# Editing a minibinder against a TPR repeat protein

The target is the tetratricopeptide TPR_2 repeat protein from Beijerinckiaceae.

Target sequence: MLDDEAWLERRYYGGDLPAAAERALHAVGLNWENEEVSEAYIQEALALAPNHLAVHFGAYKFYYYRRRLKEALPHVEAWVVDALRRNAFPEDWRQVTGAHADFNNFDGEPRVFLFSLRAYGWLLARLRRIAEGREALLKVAELDLKDRMGALRLLAIIDQGNREEEED

Starting binder sequence: MEEDFEDFNPEVREIAELARRVFEEFVREEVEDDPEYEEAEEEYREFLDDLYAAQQLGLLVDRSSIPAFLSALRR

A model of the two together, with the target as the first chain:
């Protein structure tokens, strides 16, 4: 059973996303057919709330779905940093272990961290930073014992591509 | 594809169900072979994972994200 309502209410207790930024984020999707207009709304949200996770998550999705991967990267990095903080994990995700949380519950803040790290690792791999991307995905696979995130499948894709490139 | 989406709150589940219908229609009309199906399925899986993450982060989620998903399927 997912008990998200108490968790979601706790996340809203700060009340710190300006209404104008929230409206701008909503407008991105409403104007999706026009990339220039939707990007203008992303930039408006960033200007209004440059440190808010909602804005970075929206920007990550916008740039990722537009296949502008270099521009998506700083936003997924902000997501990983926030996920580490919310879990009270070490600042270096490489130091996270199964002792820091029960990742096998596949629930709550630990689950969101796994999503953020998978997104980060996969984005790096698509940016041709294979070693860094592989390292992050291996950490996801280490913590996620049942491979609920599918990190092993992503690693297999990366490793197959590397073999093909090494064969000159 | 019949999924109950029990990890999603009711309002977010409506979006997940819409995404499933979009995925199923795309597969029916546009996908001709297994590699194309696997690519489309990966896009659909990524969309659902991002939707769950947004829900847990307390972010606004609504159907305005569906056009982006459809664009990703078609590329």
């Amino acid at each position: 059973m997912l008990d998200d309502e108490a968790w979601l209410e706790r996340r809203y207790y700060g009340g710190d996303l300006p209404a104008a930024a929230e409206r701008a984020l909503h407008a991105v999707g409403l104007n999706w057919e026009n990339e220039e207009v939707s990007e203008a709304y992303i930039q408006e949200a960033l200007a209004l709330a440059p440190n808010h996770l909602a804005v970075h998550f929206g920007a990550y999705k916008f740039y990722y779905y537009r296949r502008r991967l270099k521009e998506a990267l700083p936003h997924v990095e902000a997501w990983v940093v926030d996920a580490l903080r919310r879990n009270a994990f070490p600042e270096d995700w490489r130091q996270v272990t199964g002792a820091h949380a029960d990742f096998n519950n596949f629930d709550g803040e630990p689950r969101v961290f796994l999503f953020s790290l998978r997104a980060y690792g996969w984005l790096l791999a698509r940016l041709r930073r294979i070693a860094e991307g592989r390292e992050a995905l291996l950490k996801v696979a280490e913590l996620d014992l049942k491979d609920r995130m599918g990190a092993l499948r992503l690693l297999a894709i990366i490793d197959q591509g590397n073999r093909e490139e090494e064969e000159d | 594809m019949e999924e109950d989406f029990e990890d999603f709150n009711p309002e977010v589940r409506e979006i997940a169900e819409l995404a499933r219908r979009v995925f199923e229609e795309f597969v029916r009309e546009e996908v001709e072979d297994d590699p194309e199906y696997e690519e489309a399925e990966e896009e659909y899986r990524e969309f659902l994972d991002d939707l769950y993450a947004a829900q847990q982060l307390g972010l606004l989620v609504d159907r305005s994200s569906i056009p982006a998903f459809l664009s990703a399927l078609r590329r």

Every structure and binding outcome here is predicted, and none has been measured.

## L60K/A68D

What happens when the starting binder takes a lysine at loop position 60 and an aspartate at position 68 in helix 3?

Result: L60K/A68D ranks worse than the start, which remains the running best. Binder Ala68 rests against target Trp32 and Tyr65, whereas Asp68 hydrogen-bonds to Trp32 but leaves Tyr65. The pose shifts, with Lys60 lying against target Tyr12. A charge may suit the aromatic patch poorly, though this mutant alone cannot separate the edits.

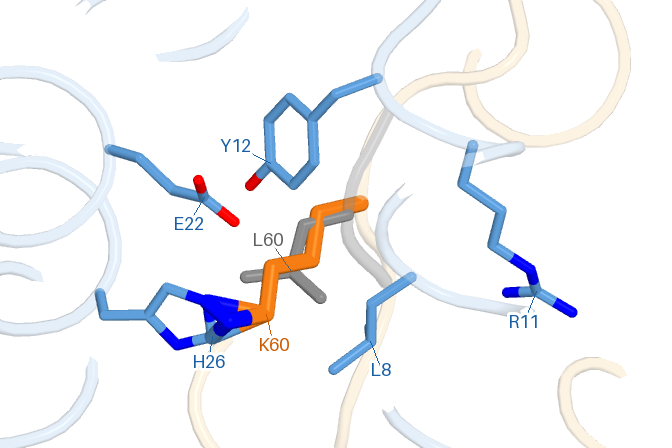
L60K near target Tyr12, Glu22 and His26, with the old side chain gray, the new one orange and target residues blue. In every panel, a dashed line is a polar contact in that particular model; the text goes by what most predictions agree on, which may be fewer bonds.

## L60K

How does the loop lysine fare alone?

Result: L60K is computed to be favorable and becomes the running best. Where binder Leu60 only grazes the target, Lys60 forms a salt bridge with target Glu22, a likely source of the gain. This points to A68D as the liability in the previous mutant.

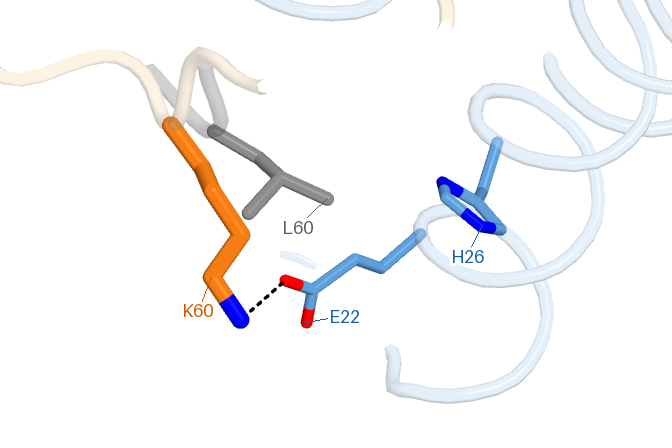
L60K beside target Glu22 and His26.

## K60L/A72E

What if binder position 60 returns to leucine while Ala72 in helix 3 becomes glutamate?

Result: K60L/A72E is expected to be a much weaker binder and is dropped. Binder Glu72 keeps alanine's contact with target Tyr65 and adds a salt bridge to target Arg67, but Leu60 gives up the bridge to target Glu22. The new charge pair apparently cannot replace the old, and Glu72 may carry its own cost.

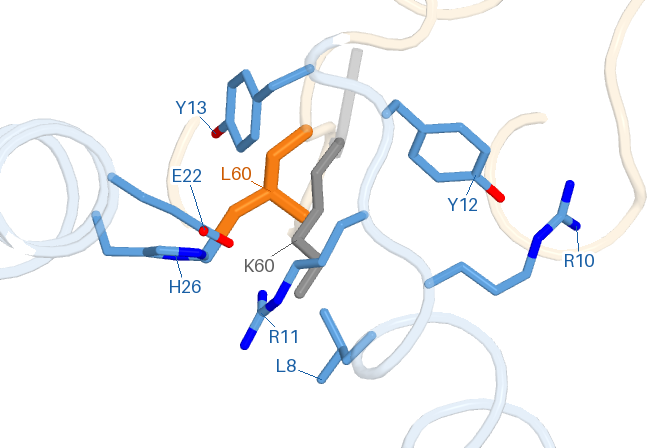
K60L with target residues including Tyr12, Glu22 and His26.

## A54K/L59N

How does the binder respond to lysine at position 54 in helix 2 and asparagine at loop position 59?

Result: By the model, A54K/L59N is far less likely to bind, so the running best stands. Binder Ala54 and Leu59 both touch target Phe57, and Leu59 also meets the target's own Ala54. Polar replacements plausibly disrupt this hydrophobic patch, but the mutant's placement is too uncertain to read new contacts.

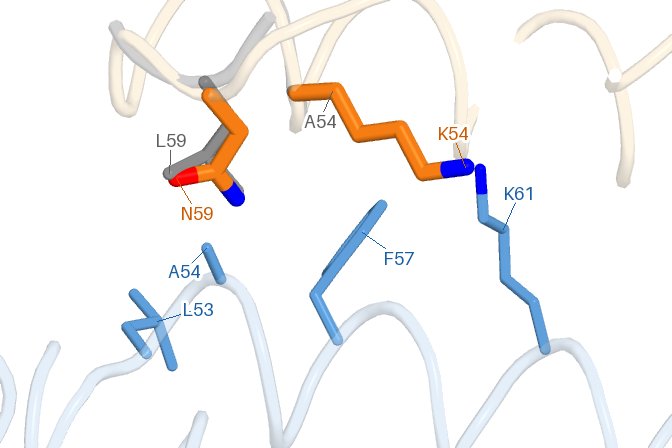
A54K/L59N laid onto the earlier design's pose, near target Leu53, Ala54, Phe57 and Lys61.

## E46M

What follows from replacing binder Glu46 in helix 2 with methionine?

Result: E46M ranks about level with the running best and is not kept. Glu46 hydrogen-bonds to target Tyr64, while Met46 leans on target Trp122. Trading a polar contact for a nonpolar one seems to come out even.

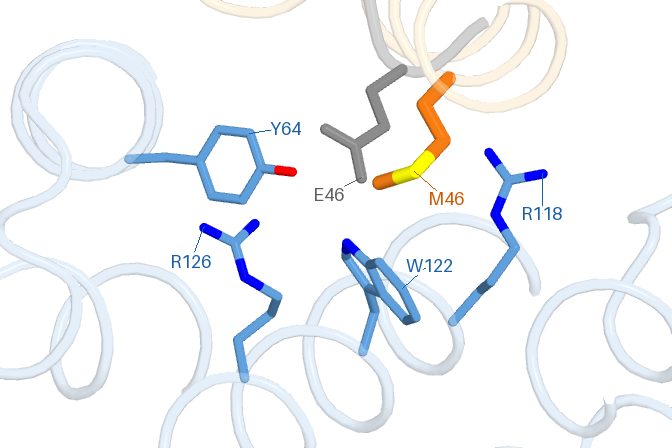
E46M among target Tyr64, Arg118, Trp122 and Arg126.

## L57R

What does arginine do in place of binder Leu57 in helix 2?

Result: L57R is computed to be unfavorable and is set aside. Leu57 nestles against target Leu53 and Val112. With arginine the binder docks differently, and the new side chain reaches target Asp4 and the backbone of target Leu2. The original hydrophobic site probably cannot accommodate the charge.

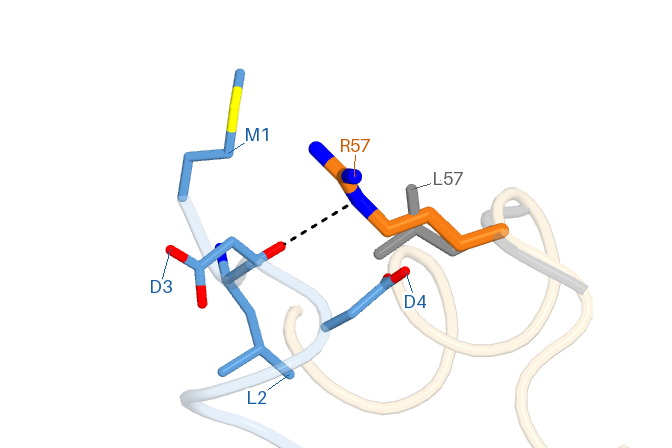
L57R near target Met1, Leu2, Asp3 and Asp4, with the old binder laid onto the new pose.

## E42M/A53V

How do methionine at position 42 and valine at position 53, both in binder helix 2, compare with the running best?

Result: E42M/A53V is expected to be a much stronger binder, and both edits join L60K in the running best. Binder Ala53 contacts target Phe57 and Trp79, and Val53 reaches target Phe115 as well, perhaps filling this aromatic pocket more fully. Binder Met42 gives up glutamate's salt bridge to target Arg153 and sits loosely near target Leu154 and Ile157. Neither edit is tested alone, so the gain belongs to the pair.

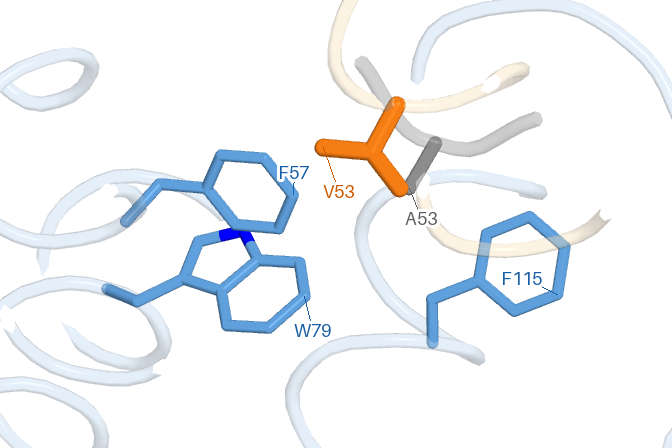
A53V with target Phe57, Trp79 and Phe115.

## N9P/Y52K/V53A/P67N

What comes of a loop proline at binder position 9, lysine and alanine at 52 and 53 in helix 2, and asparagine at 67 in helix 3?

Result: This mutant ranks far worse and is discarded. Binder Tyr52 hydrogen-bonds to target Asp107 and the Gly108 backbone and lies against target Arg111 and Phe115; Lys52 retains only Phe115. Binder Ala53 meets the same aromatics as valine with less bulk, Asn67 still touches target Trp32, and position 9 makes no lasting contact. The helix 2 edits are plausible causes, though neither is isolated.

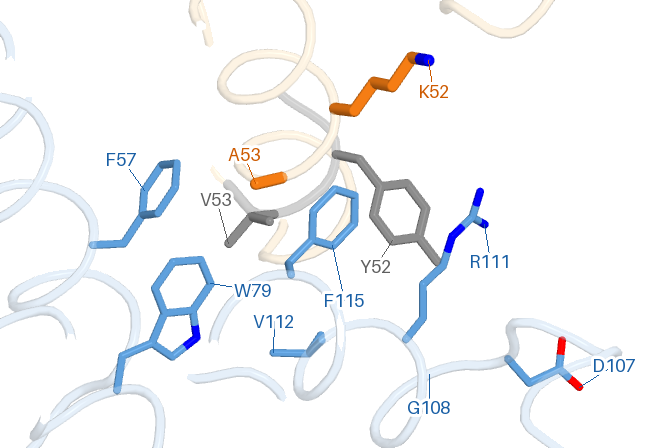
Y52K/V53A with target residues including Phe57, Trp79, Asp107 and Phe115.

## R75K

Does it matter whether the binder's terminal residue is arginine or lysine?

Result: R75K is computed to be roughly neutral, and Arg75 stays. Either side chain lies against target Arg67, so the edit leaves like charges close together.

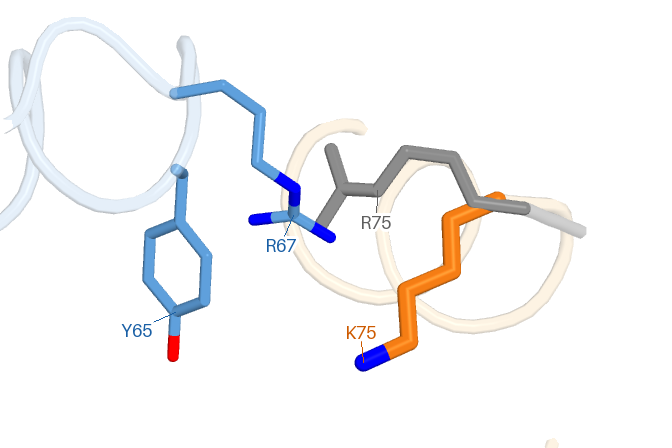
R75K beside target Tyr65 and Arg67.

## D62H

What is the effect of histidine in place of binder Asp62, in the loop before helix 3?

Result: The model makes D62H far less likely to bind, and Asp62 is retained. The aspartate hydrogen-bonds to target His26, while histidine touches it without that bond. Binder Lys60 and Ser64 also lose contacts with His26, suggesting that Asp62 organizes a small polar network.

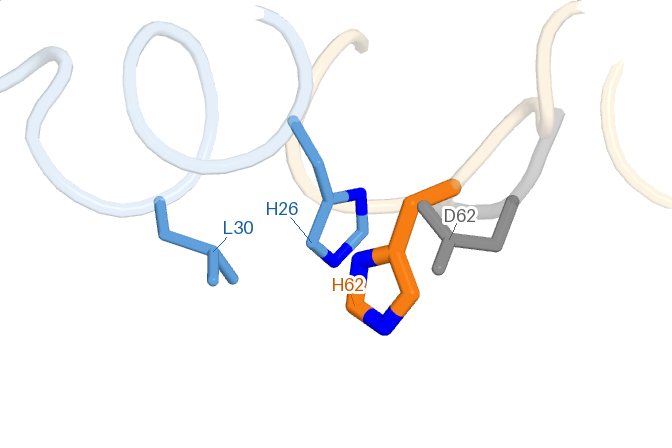
D62H near target His26 and Leu30.

## A54F

What happens when binder Ala54 in helix 2 grows into phenylalanine?

Result: A54F ranks far worse, leaving the running best unchanged. Alanine only brushes target Phe57, whereas the new ring settles against it; elsewhere, binder Lys60 loses touch with target His26. These contacts do not explain so large a drop, though the site may have little room.

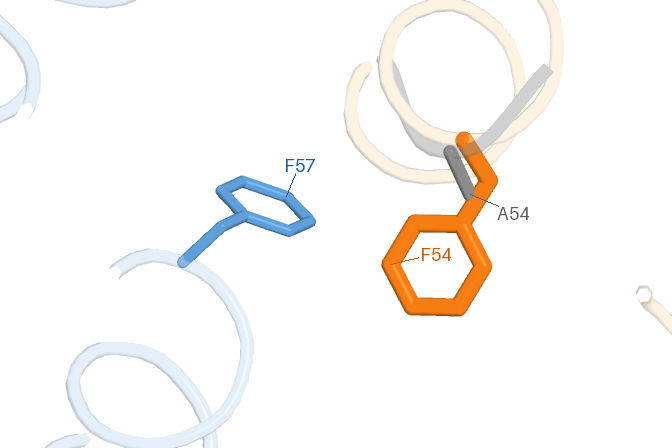
A54F next to target Phe57.

## P10Y/Y52L/V53F/D62L

How does the binder fare with tyrosine at position 10 in helix 1, leucine and phenylalanine at 52 and 53 in helix 2, and leucine at loop position 62?

Result: The combination is computed to be strongly unfavorable and is not kept. Binder Leu52 lacks tyrosine's hydrogen bonds, and Leu62 cannot hydrogen-bond to target His26. Binder Phe53 extends to target Val112, Tyr10 has no steady partner, and the pose shifts. Lost polar contacts and a crowded pocket could both contribute.

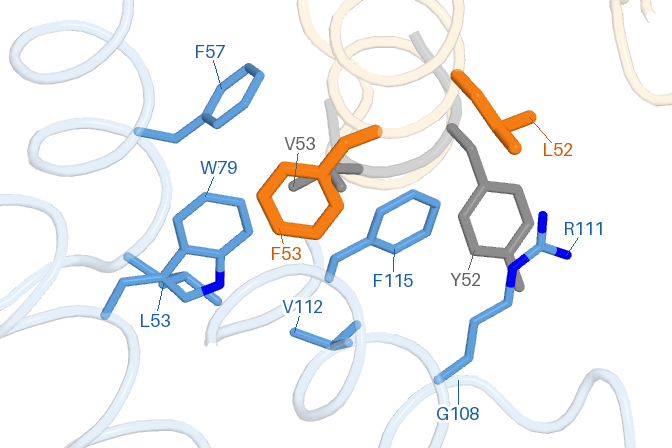
Y52L/V53F with target residues including Phe57, Trp79, Val112 and Phe115.

## Y52E/Q56S

What if Tyr52 and Gln56, a turn apart in binder helix 2, become glutamate and serine?

Result: Y52E/Q56S is expected to be a weaker binder, so the running best holds. Of tyrosine's partners, Glu52 keeps only target Phe115, and its charge may be unwelcome near target Asp107. The shorter Ser56 merely skims target Val112, where glutamine rests. Either loss could matter.

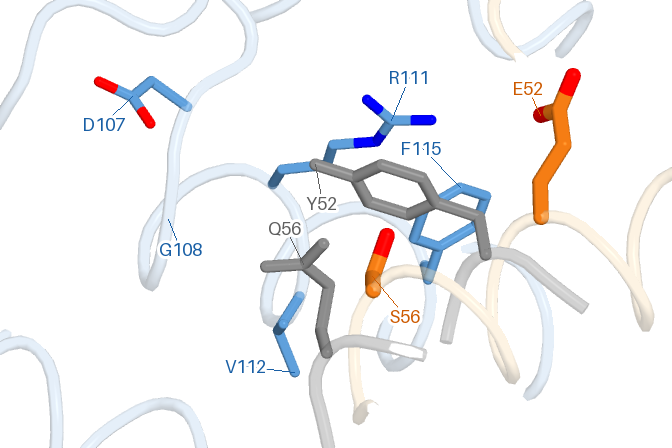
Y52E/Q56S near target Asp107, Gly108, Arg111, Val112 and Phe115.

## D7W/Y52W/A54I/G58V

What do bulkier side chains do at binder loop positions 7 and 58 and helix 2 positions 52 and 54?

Result: This mutant is much less likely to bind, by the model, and is dropped. Binder Trp7 exchanges a salt bridge with target Arg111 for contact with target Phe106, and Trp52 loses tyrosine's hydrogen bonds. Binder Ile54 meets target Phe57, and Val58 meets target Arg11. No edit is isolated, but the outcome agrees with A54F in suggesting that position 54 should stay small.

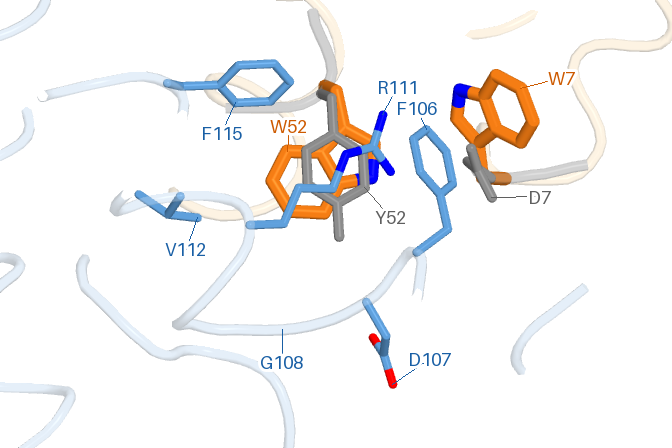
D7W/Y52W with target residues including Phe106, Asp107, Arg111 and Phe115.

## D49G

What follows from removing the side chain of binder Asp49 in helix 2?

Result: D49G ranks about the same and is not adopted. Glycine loses the salt bridge to target Arg118 and most of the contact with target Phe115. Binder Glu46 pairs with Arg118 instead, which may compensate. Binder Tyr52 also loses its hydrogen bonds, so those appear dispensable here.

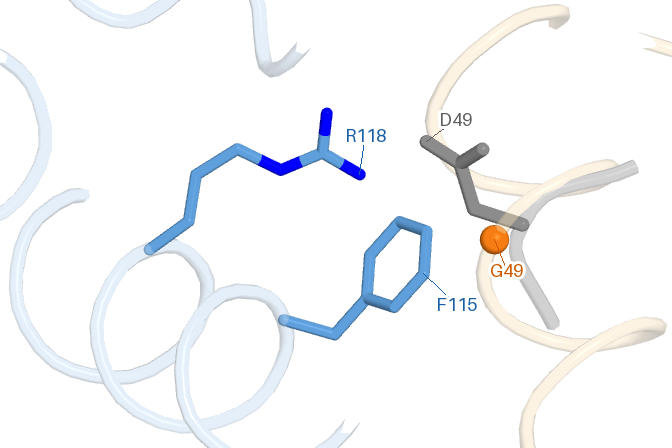
D49G beside target Phe115 and Arg118.

## D49G/S71D

How does the same glycine fare alongside aspartate at position 71 in binder helix 3?

Result: D49G/S71D is expected to bind about as well as the running best, which stays. Binder Asp71 hydrogen-bonds to target Trp32, which serine hardly reaches, and binder Glu46 again takes over target Arg118. The added bond brings no clear gain over D49G alone.

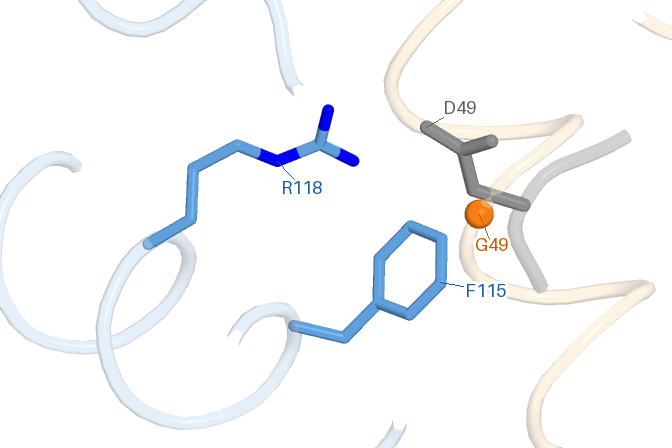
D49G with target Phe115 and Arg118.

## D7K/E46M/Q56S/S71D

What comes of lysine at binder loop position 7, methionine and serine at 46 and 56 in helix 2, and aspartate at 71 in helix 3?

Result: D7K/E46M/Q56S/S71D ranks better and becomes the running best. Binder Met46 leaves target Tyr64 for Trp122, and Asp71 makes a hydrogen bond with target Trp32 and a backbone one with target Arg67. Binder Lys7 forfeits the salt bridge to target Arg111, and Ser56 leaves target Val112. The pose shifts, bringing binder Glu38, Glu41 and Met42 to target Ile157, Arg153 and Gly150, respectively. Three of these edits appear earlier in mutants that bring no gain, so the benefit may arise from D7K or from the combination.

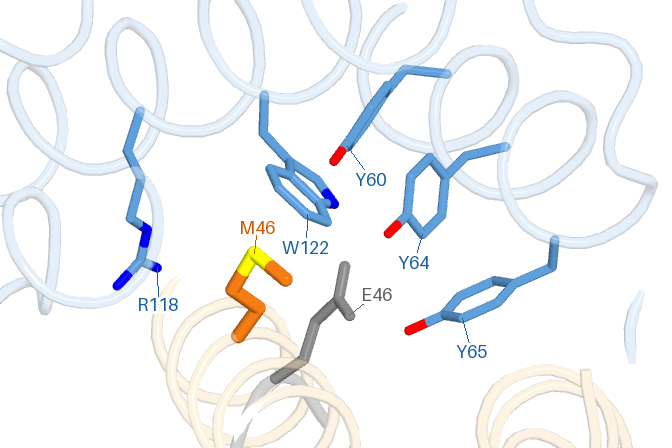
E46M among target Tyr60, Tyr64, Tyr65, Arg118 and Trp122.

## The resulting design

The overall best is D7K/E42M/E46M/A53V/Q56S/L60K/S71D. It ranks far better than the start, and its interface is predicted with confidence.

Final binder sequence: MEEDFEKFNPEVREIAELARRVFEEFVREEVEDDPEYEEAEMEYRMFLDDLYVAQSLGLKVDRSSIPAFLDALRR

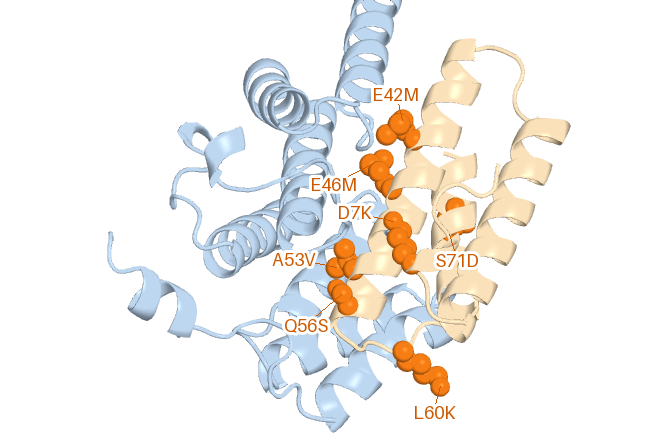
The final complex, with the target pale blue, the binder pale orange and side chains that differ from the start as orange spheres.

## What this target wants from a binder

The predictions favor a hydrophobic center on binder helix 2. Val53 sits among target Phe57, Trp79 and Phe115, flanked by binder Tyr52 and Leu57, with Leu59 in the next loop and a small alanine at 54. Every mutant replacing Tyr52 ranks lower, though each carries other edits. Binder Met42 and Met46 extend the nonpolar face toward target Leu154, Ile157 and Trp122, but their support comes only from combined edits.

Around this center, the predictions favor matched polar groups. Lysine is preferred to leucine at binder position 60, although its salt bridge to target Glu22 is absent from the final pose. Aspartate suits position 62, opposite target His26. In helix 3, binder Ala68 and Ala72 lie against target Tyr65, and Asp71 bonds to target Trp32. Binder positions 49 and 75 tolerate the edits tried.

The predictions argue against bulk at binder position 54, against losing Asp62, and against putting charged or polar side chains into the hydrophobic contacts, as in L57R, A54K/L59N and probably A68D.